Designing a minibinder against a Chitinophaga LytTR domain

The surface this binder covers is built largely from beta strands, with aromatic and aliphatic side chains set among charged ones, many of them arginines. It belongs to an HTH LytTR-type domain-containing protein from Chitinophaga, and the sequence used here may be just one domain of it. Every structure and every verdict on binding below comes from computation, with no experimental measurement behind it.

Target: MLKLASFYTSWEGQSTRIALEELMFVEIMEDSCVLHLEDSRVMSDNGAEKIMSYLPEDSFLRVRHKYMINLKYVTDINEDYVYVGTIRIALRSRVQRMN

Starting binder, 94 residues: MAEEEVEVRVGDRVYRARLRAERDEDGDIVLEVSAPSRTAIFEVVDAAPKHYRIILDPDAEIKRIPGGWYSKIIYVEADEDPEELLRLLRELLR

A model of the two together, with the target as the first chain:
Amino acid sequence: MLKLASFYTSWEGQSTRIALEELMFVEIMEDSCVLHLEDSRVMSDNGAEKIMSYLPEDSFLRVRHKYMINLKYVTDINEDYVYVGTIRIALRSRVQRMN
Amino acid sequence: MAEEEVEVRVGDRVYRARLRAERDEDGDIVLEVSAPSRTAIFEVVDAAPKHYRIILDPDAEIKRIPGGWYSKIIYVEADEDPEELLRLLRELLR
Repeated sequence: MLKLASFYTSWEGQSTRIALEELMFVEIMEDSCVLHLEDSRVMSDNGAEKIMSYLPEDSFLRVRHKYMINLKYVTDINEDYVYVGTIRIALRSRVQRMN
Repeated sequence: MAEEEVEVRVGDRVYRARLRAERDEDGDIVLEVSAPSRTAIFEVVDAAPKHYRIILDPDAEIKRIPGGWYSKIIYVEADEDPEELLRLLRELLR
């Protein structure tokens, strides 16, 4: 049985507790991350490496080091997209498919 | 290209954001969101999924632009023309 966990992250000096069960996906940026929850987002000053250290490898799908997607929320996946509700995350560039 | 200026509420603050939209060769609308706050950009990005499927592309990262603003592109699956999409988004952000 997977044990529920949480971690703390910060944004502009404010600390926020993130429950892994509520985390849909992480969007990785150059110096920060956006933690996408079902009805909200939490900005994080933490770098991708630190955020990834909190995420169980068997529960999250990594996309090109730009996204970490909670498999609990994936509704479909094919060679071009990962579907997370009404959002699709492209696995390949939209301008050009790389095979 | 359609363009609208909207107001985006983030907590107690209200930011101005610029929306630009045009349909691409694949039939999706490319929506560019610019604002002086990255959080304001994500408020706009989150409004679209309530009514449309959107596509996030790993190569379409948020960028810093002149004047202390940021810009982000998303793709929106919409049958509306770009001007109508922007009007609907403005209403959703009220």

At the outset, the binder's first helix lies across target residues E27, M29, V34, R41 and M43. Its fourth strand pairs backbone to backbone with target T86, R88 and A90, and the following loop reaches target R64, K66 and Y67. A script picks the mutations, and each mutant is compared with its parent, the best design up to that point.

1. Does D28->K improve binding, or is it a liability? Prediction: it improves binding. In the binder's third strand, D28 forms a salt bridge with target R94. Lysine gives that up and sits near the like charge of target R88. Binder D26, I55 and D57 also lose contacts with R94, while D26 picks up target M98. These changes look mostly unfavorable and do not explain the gain. K28 is carried forward.

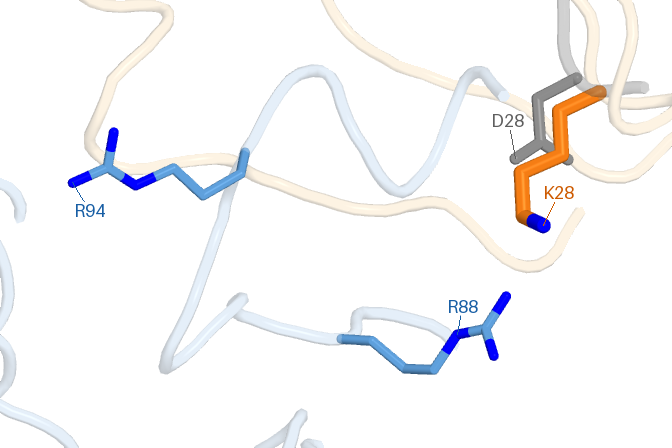
D28->K beside target R88 and R94, with the old side chain in gray, the new one in orange and target residues in blue. Here and below, any dashes link polar atoms that lie close in one sampled model; the text goes by what most predictions agree on, which may be fewer bonds.

2. Is V30->I/P49->V/L56->H/Y75->K likely to hurt the interaction with the target? Prediction: yes, badly, and the mutant has no reliable bound structure. In the parent, binder V30 and Y75 make no lasting contact, while P49 touches target T86 and I87. Binder L56, on the pairing strand, nestles against target F25, Y67, I87 and I89. A polar histidine could be a poor match for that hydrophobic patch, but any of the four mutations may contribute. The parent stays.

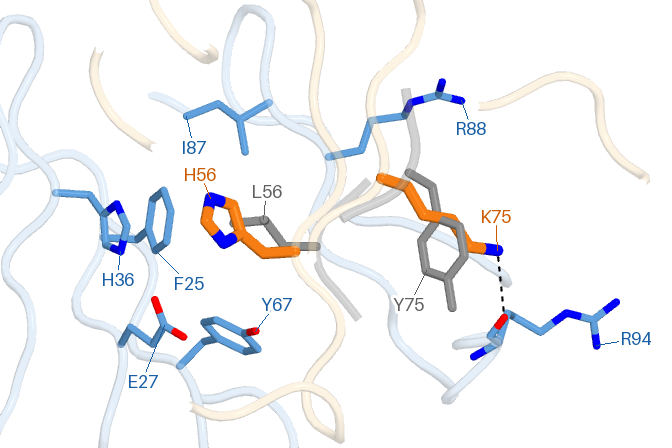
L56->H and Y75->K, shown with target F25, E27, H36, Y67, I87, R88 and R94.

3. Does T39->E hurt binding? Prediction: no, it helps a great deal. Position 39 is on the binder's first helix, where threonine and glutamate both rest against target M43. Elsewhere, binder E77 gains packing with target R88, and binder D46 loses packing with target R41. Glutamate is longer and generally suits a helix better than threonine, which may matter, but the contacts alone do not account for so large a gain. E39 joins the parent.

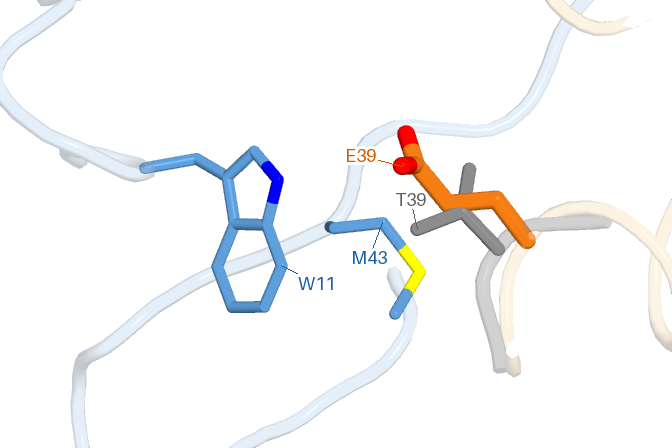
T39->E next to target W11 and M43.

4. If E25->Q were made, would binding suffer? Prediction: no, it would hold steady. This binder loop residue leans on target M98 with or without its charge, and binder D46 regains its packing with target R41. The similar shapes of glutamate and glutamine probably suffice for such a contact. The parent keeps E25.

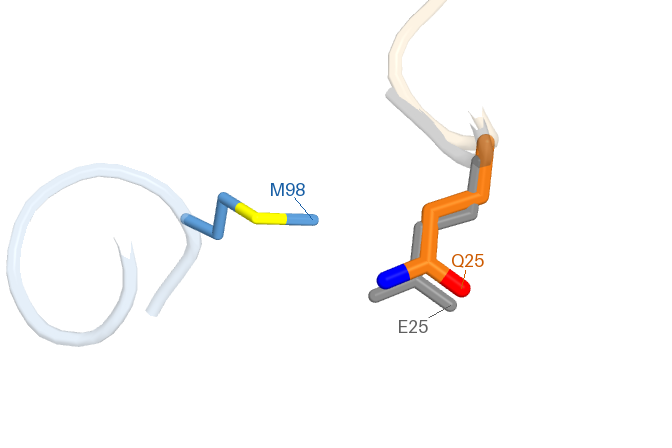
E25->Q alongside target M98.

5. Does D57->Y improve binding, or is it a liability? Prediction: it is a serious liability. Just past the binder's pairing strand, D57 forms a salt bridge with target R97. Tyrosine instead lies against target A90 and R94, with a backbone hydrogen bond to target Y67. Its neighbors shift too: binder P58 leaves Y67 and gains target R92 and S93, and binder D59 loses its salt bridge with target R64. The bulky ring seems to displace a loop whose acids suit these basic surroundings. D57 stays.

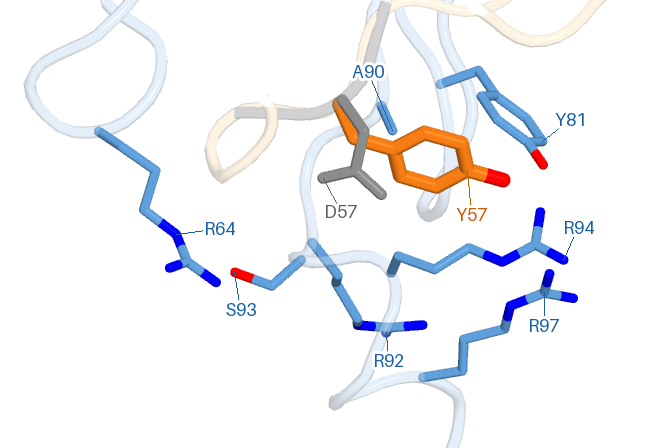
D57->Y among target R64, Y81, A90, R92, S93, R94 and R97.

6. Would P58->A be expected to hurt the interaction? Prediction: yes, severely, with no dependable placement of the binder on the target. In the same binder loop, P58 fits against target R64, K66, Y67 and A90. Alanine offers less surface and lacks the ring that restrains the backbone, so it probably costs both packing and loop shape. The mutant is dropped.

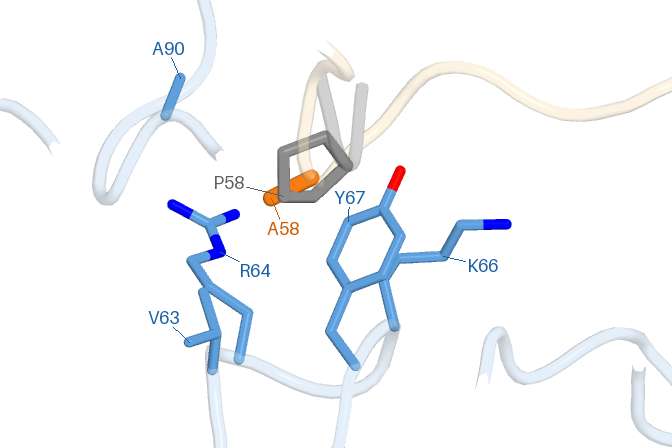
P58->A with target V63, R64, K66, Y67 and A90.

7. Does P49->I hurt binding? Prediction: no, it helps. On the binder's first helix, P49 touches target I87 and makes a backbone hydrogen bond to target T86. Isoleucine loses that bond but contacts both I87 and target R41. Binder D26 regains its salt bridge with target R94, while binder E43 loses one with R41, among other shifts. A larger hydrophobic side chain plausibly fills the space between I87 and the arginine's aliphatic stem. I49 is carried forward.

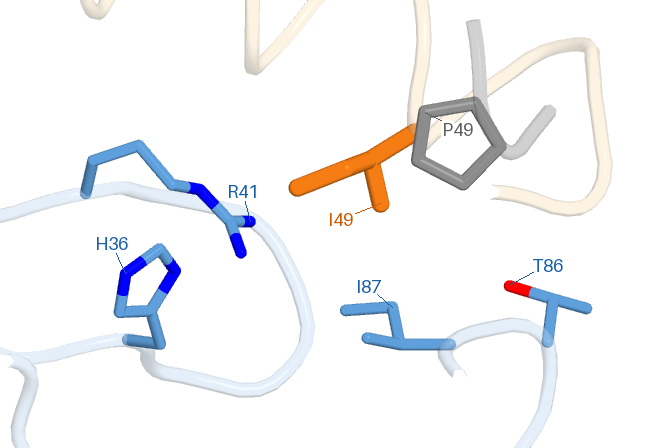
P49->I near target H36, R41, T86 and I87.

8. If I55->Q were made, would binding suffer? Prediction: yes, it would. I55, on the binder's pairing strand, lies against target Y81, R88 and R94. Glutamine keeps Y81 and R88 and adds a hydrogen bond to R88, but both it and binder Y75 lose touch with R94. The new bond apparently does not make up for replacing a nonpolar side chain that favors strands. The parent keeps I55.

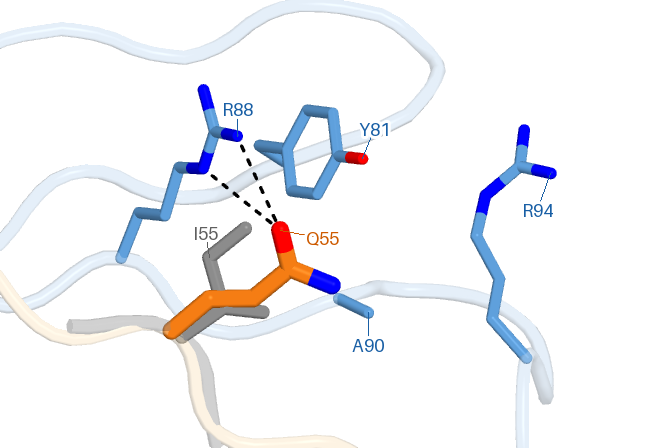
I55->Q with target Y81, R88, A90 and R94.

9. Does F42->Y improve binding, or is it a liability? Prediction: it improves binding. From the binder's first helix, F42 contacts target E27, V34 and R41. Tyrosine keeps E27 and V34, trades R41 for target M29 and M43, and hydrogen bonds to E27. This patch mixes hydrophobic residues with an acid, which likely suits a ring tipped with a hydroxyl. Y42 enters the parent.

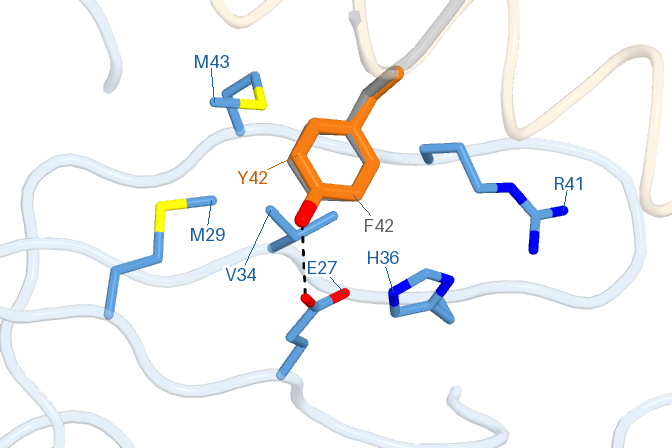
F42->Y facing target E27, M29, V34, H36, R41 and M43.

10. Is I55->V likely to hurt the interaction? Prediction: no, it probably stays about the same. Valine on the pairing strand still meets target Y81 and R88 but no longer reaches target R94. Since glutamine also loses R94, that contact alone is unlikely to explain its poorer showing. What valine shares with isoleucine is a nonpolar, beta-branched shape. With no clear gain, I55 remains.

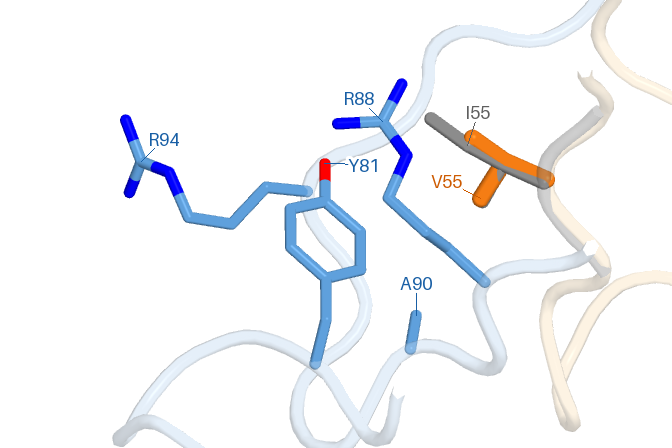
I55->V with target Y81, R88, A90 and R94.

11. Does E22->S/R38->M/Y42->K/L56->Q hurt binding? Prediction: yes, heavily, and no trustworthy complex emerges. In the parent, binder E22 only grazes target M98 and N99, but binder R38 forms a salt bridge with target D31 and a hydrogen bond to target S32. Methionine can supply neither in the same way. The mutant also removes the Y42 ring and puts a polar group where L56 meets target F25, Y67 and I87. Any of these could be costly, and their effects cannot be separated. The parent stands.

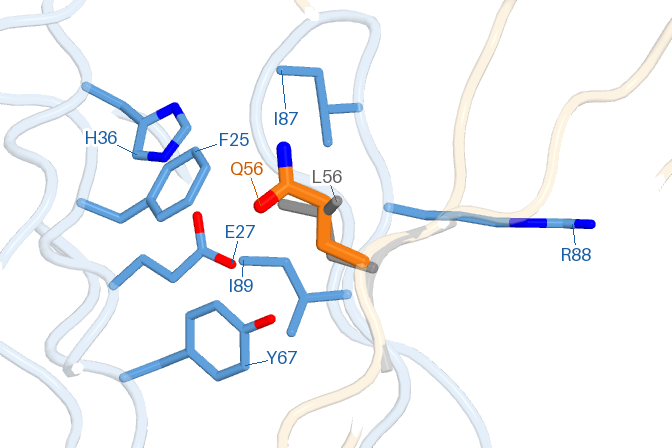
L56->Q with target F25, E27, H36, Y67, I87, R88 and I89.

12. If Y42->W were made, would binding suffer? Prediction: yes, greatly. Tryptophan still touches target E27 and V34, but it loses the hydrogen bond to E27 and exchanges target M29 and M43 for H36 and R41. Along the same binder helix, E39 comes away from target W11. Phenylalanine manages without the hydrogen bond, so the larger ring's fit is probably part of the problem. Y42 stays.

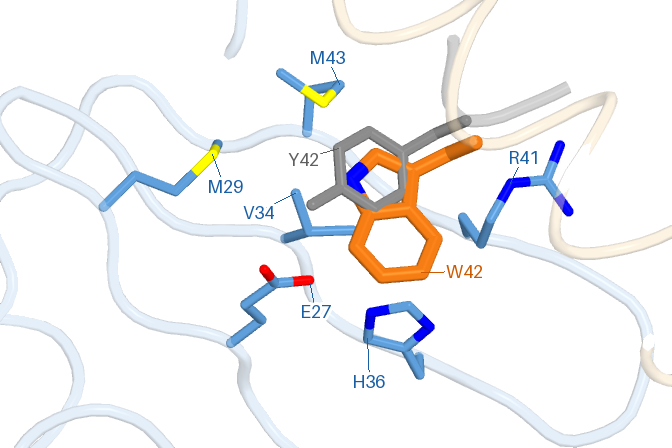
Y42->W facing target E27, M29, V34, H36, R41 and M43.

13. Does D24->P improve binding, or is it a liability? Prediction: neither, it is about neutral. In the binder's second strand, D24 touches target Q96, whereas proline makes no persistent contact. Binder D57 gains a salt bridge with target R97, while binder D59 loses a hydrogen bond to target S93 and contacts with target M98 thin out. The changes may offset one another, or Q96 may simply matter little. D24 is retained.

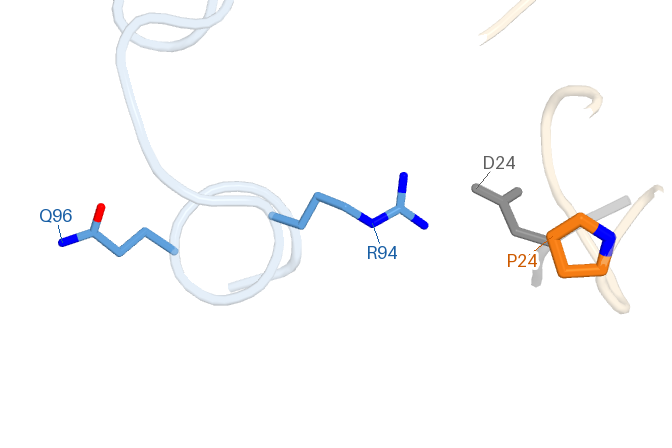
D24->P near target R94 and Q96.

14. Would K28->D/E43->K/L56->F/I62->L be expected to hurt the interaction? Prediction: no, it should help. Binder position 28 swaps a positive charge near target R88 and R94 for its original salt bridge with R94, which binder D24 now also engages. F56 preserves leucine's strand pairing and its contacts with target F25, Y67 and I87, and extends to target E27 and H36. Binder position 43 has no stable contact either way, and position 62 stays on target M29. Charge matching and fuller packing are both plausible causes, though neither is isolated, and D28->K is favorable on its own in the starting design. All four mutations are carried forward.

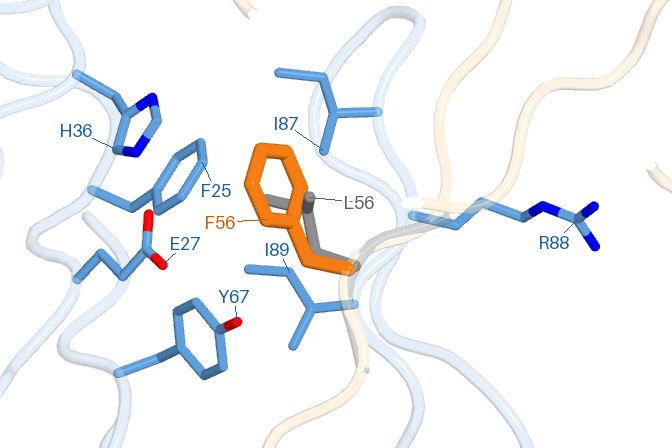
L56->F with target F25, E27, H36, Y67, I87, R88 and I89.

15. Does R20->T hurt binding? Prediction: no, binding is essentially unchanged. Neither side chain makes a lasting target contact from this spot on the binder's second strand, which probably explains the indifference. The parent keeps R20.

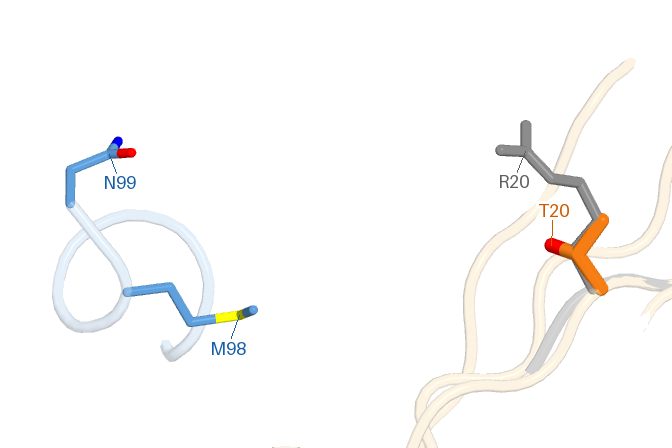
R20->T, shown with target M98 and N99.

16. If D28->G/I55->L/F56->Y/E61->R were made, would binding suffer? Prediction: yes, it would. Binder D28 and D24 both lose their salt bridges with target R94, and binder position 61 trades a salt bridge with target K66 for a like-charge pairing. L55 exchanges R94 for target A90, while Y56 adds contact with target I89 and a hydrogen bond to target E27. The lost charge pairs may outweigh these additions, but no single mutation can be blamed. The parent is kept.

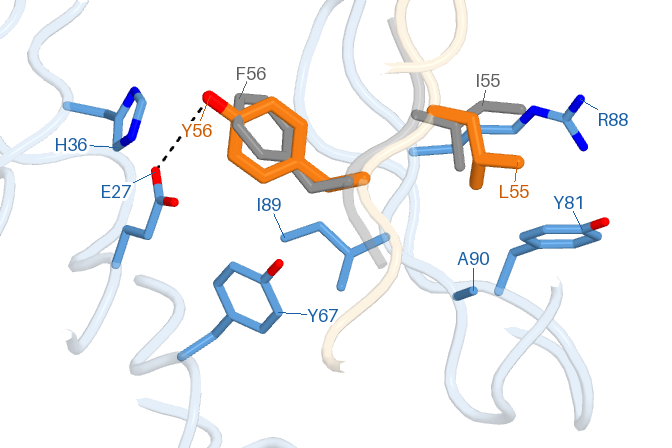
F56->Y and I55->L with target E27, H36, Y67, Y81, R88, I89 and A90.

The best design overall is mutant 14, which carries T39->E/F42->Y/E43->K/P49->I/L56->F/I62->L relative to the start, with position 28 back to aspartate. It is predicted to bind far better than the starting binder, and its interface is modelled with confidence.

Final binder: MAEEEVEVRVGDRVYRARLRAERDEDGDIVLEVSAPSREAIYKVVDAAIKHYRIIFDPDAELKRIPGGWYSKIIYVEADEDPEELLRLLRELLR

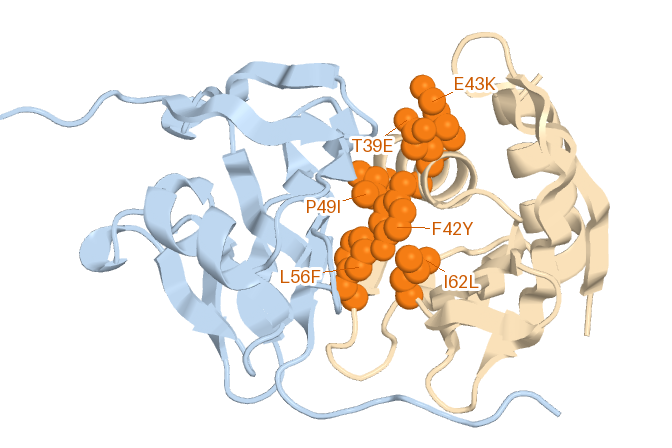
The whole final complex, with the target in pale blue, the binder in pale orange and side chains that differ from the start as orange spheres.

So what does this target want? The predictions favor a binder strand at positions 54 to 56 that pairs with target T86, R88 and A90. Position 55 does best with isoleucine or valine. Position 56 appears to need a hydrophobic side chain against target F25, Y67 and I87, although it is only ever changed alongside other residues. On the helix, the predictions favor glutamate at 39 by target W11 and M43, tyrosine at 42 reaching target E27, and isoleucine at 49 against target R41 and I87.

In the loop after the strand, they favor keeping D57 and P58. The best model also pairs binder D59 and E61 with target R64 and K66, and binder R38 with target D31. Binder D24, D26 and D28 gather around target R94, though the evidence that 24 and 28 need to be acidic is weak or mixed. The clearest things to avoid, by these predictions, are tryptophan at 42, glutamine at 55, tyrosine at 57 and alanine in place of the proline at 58.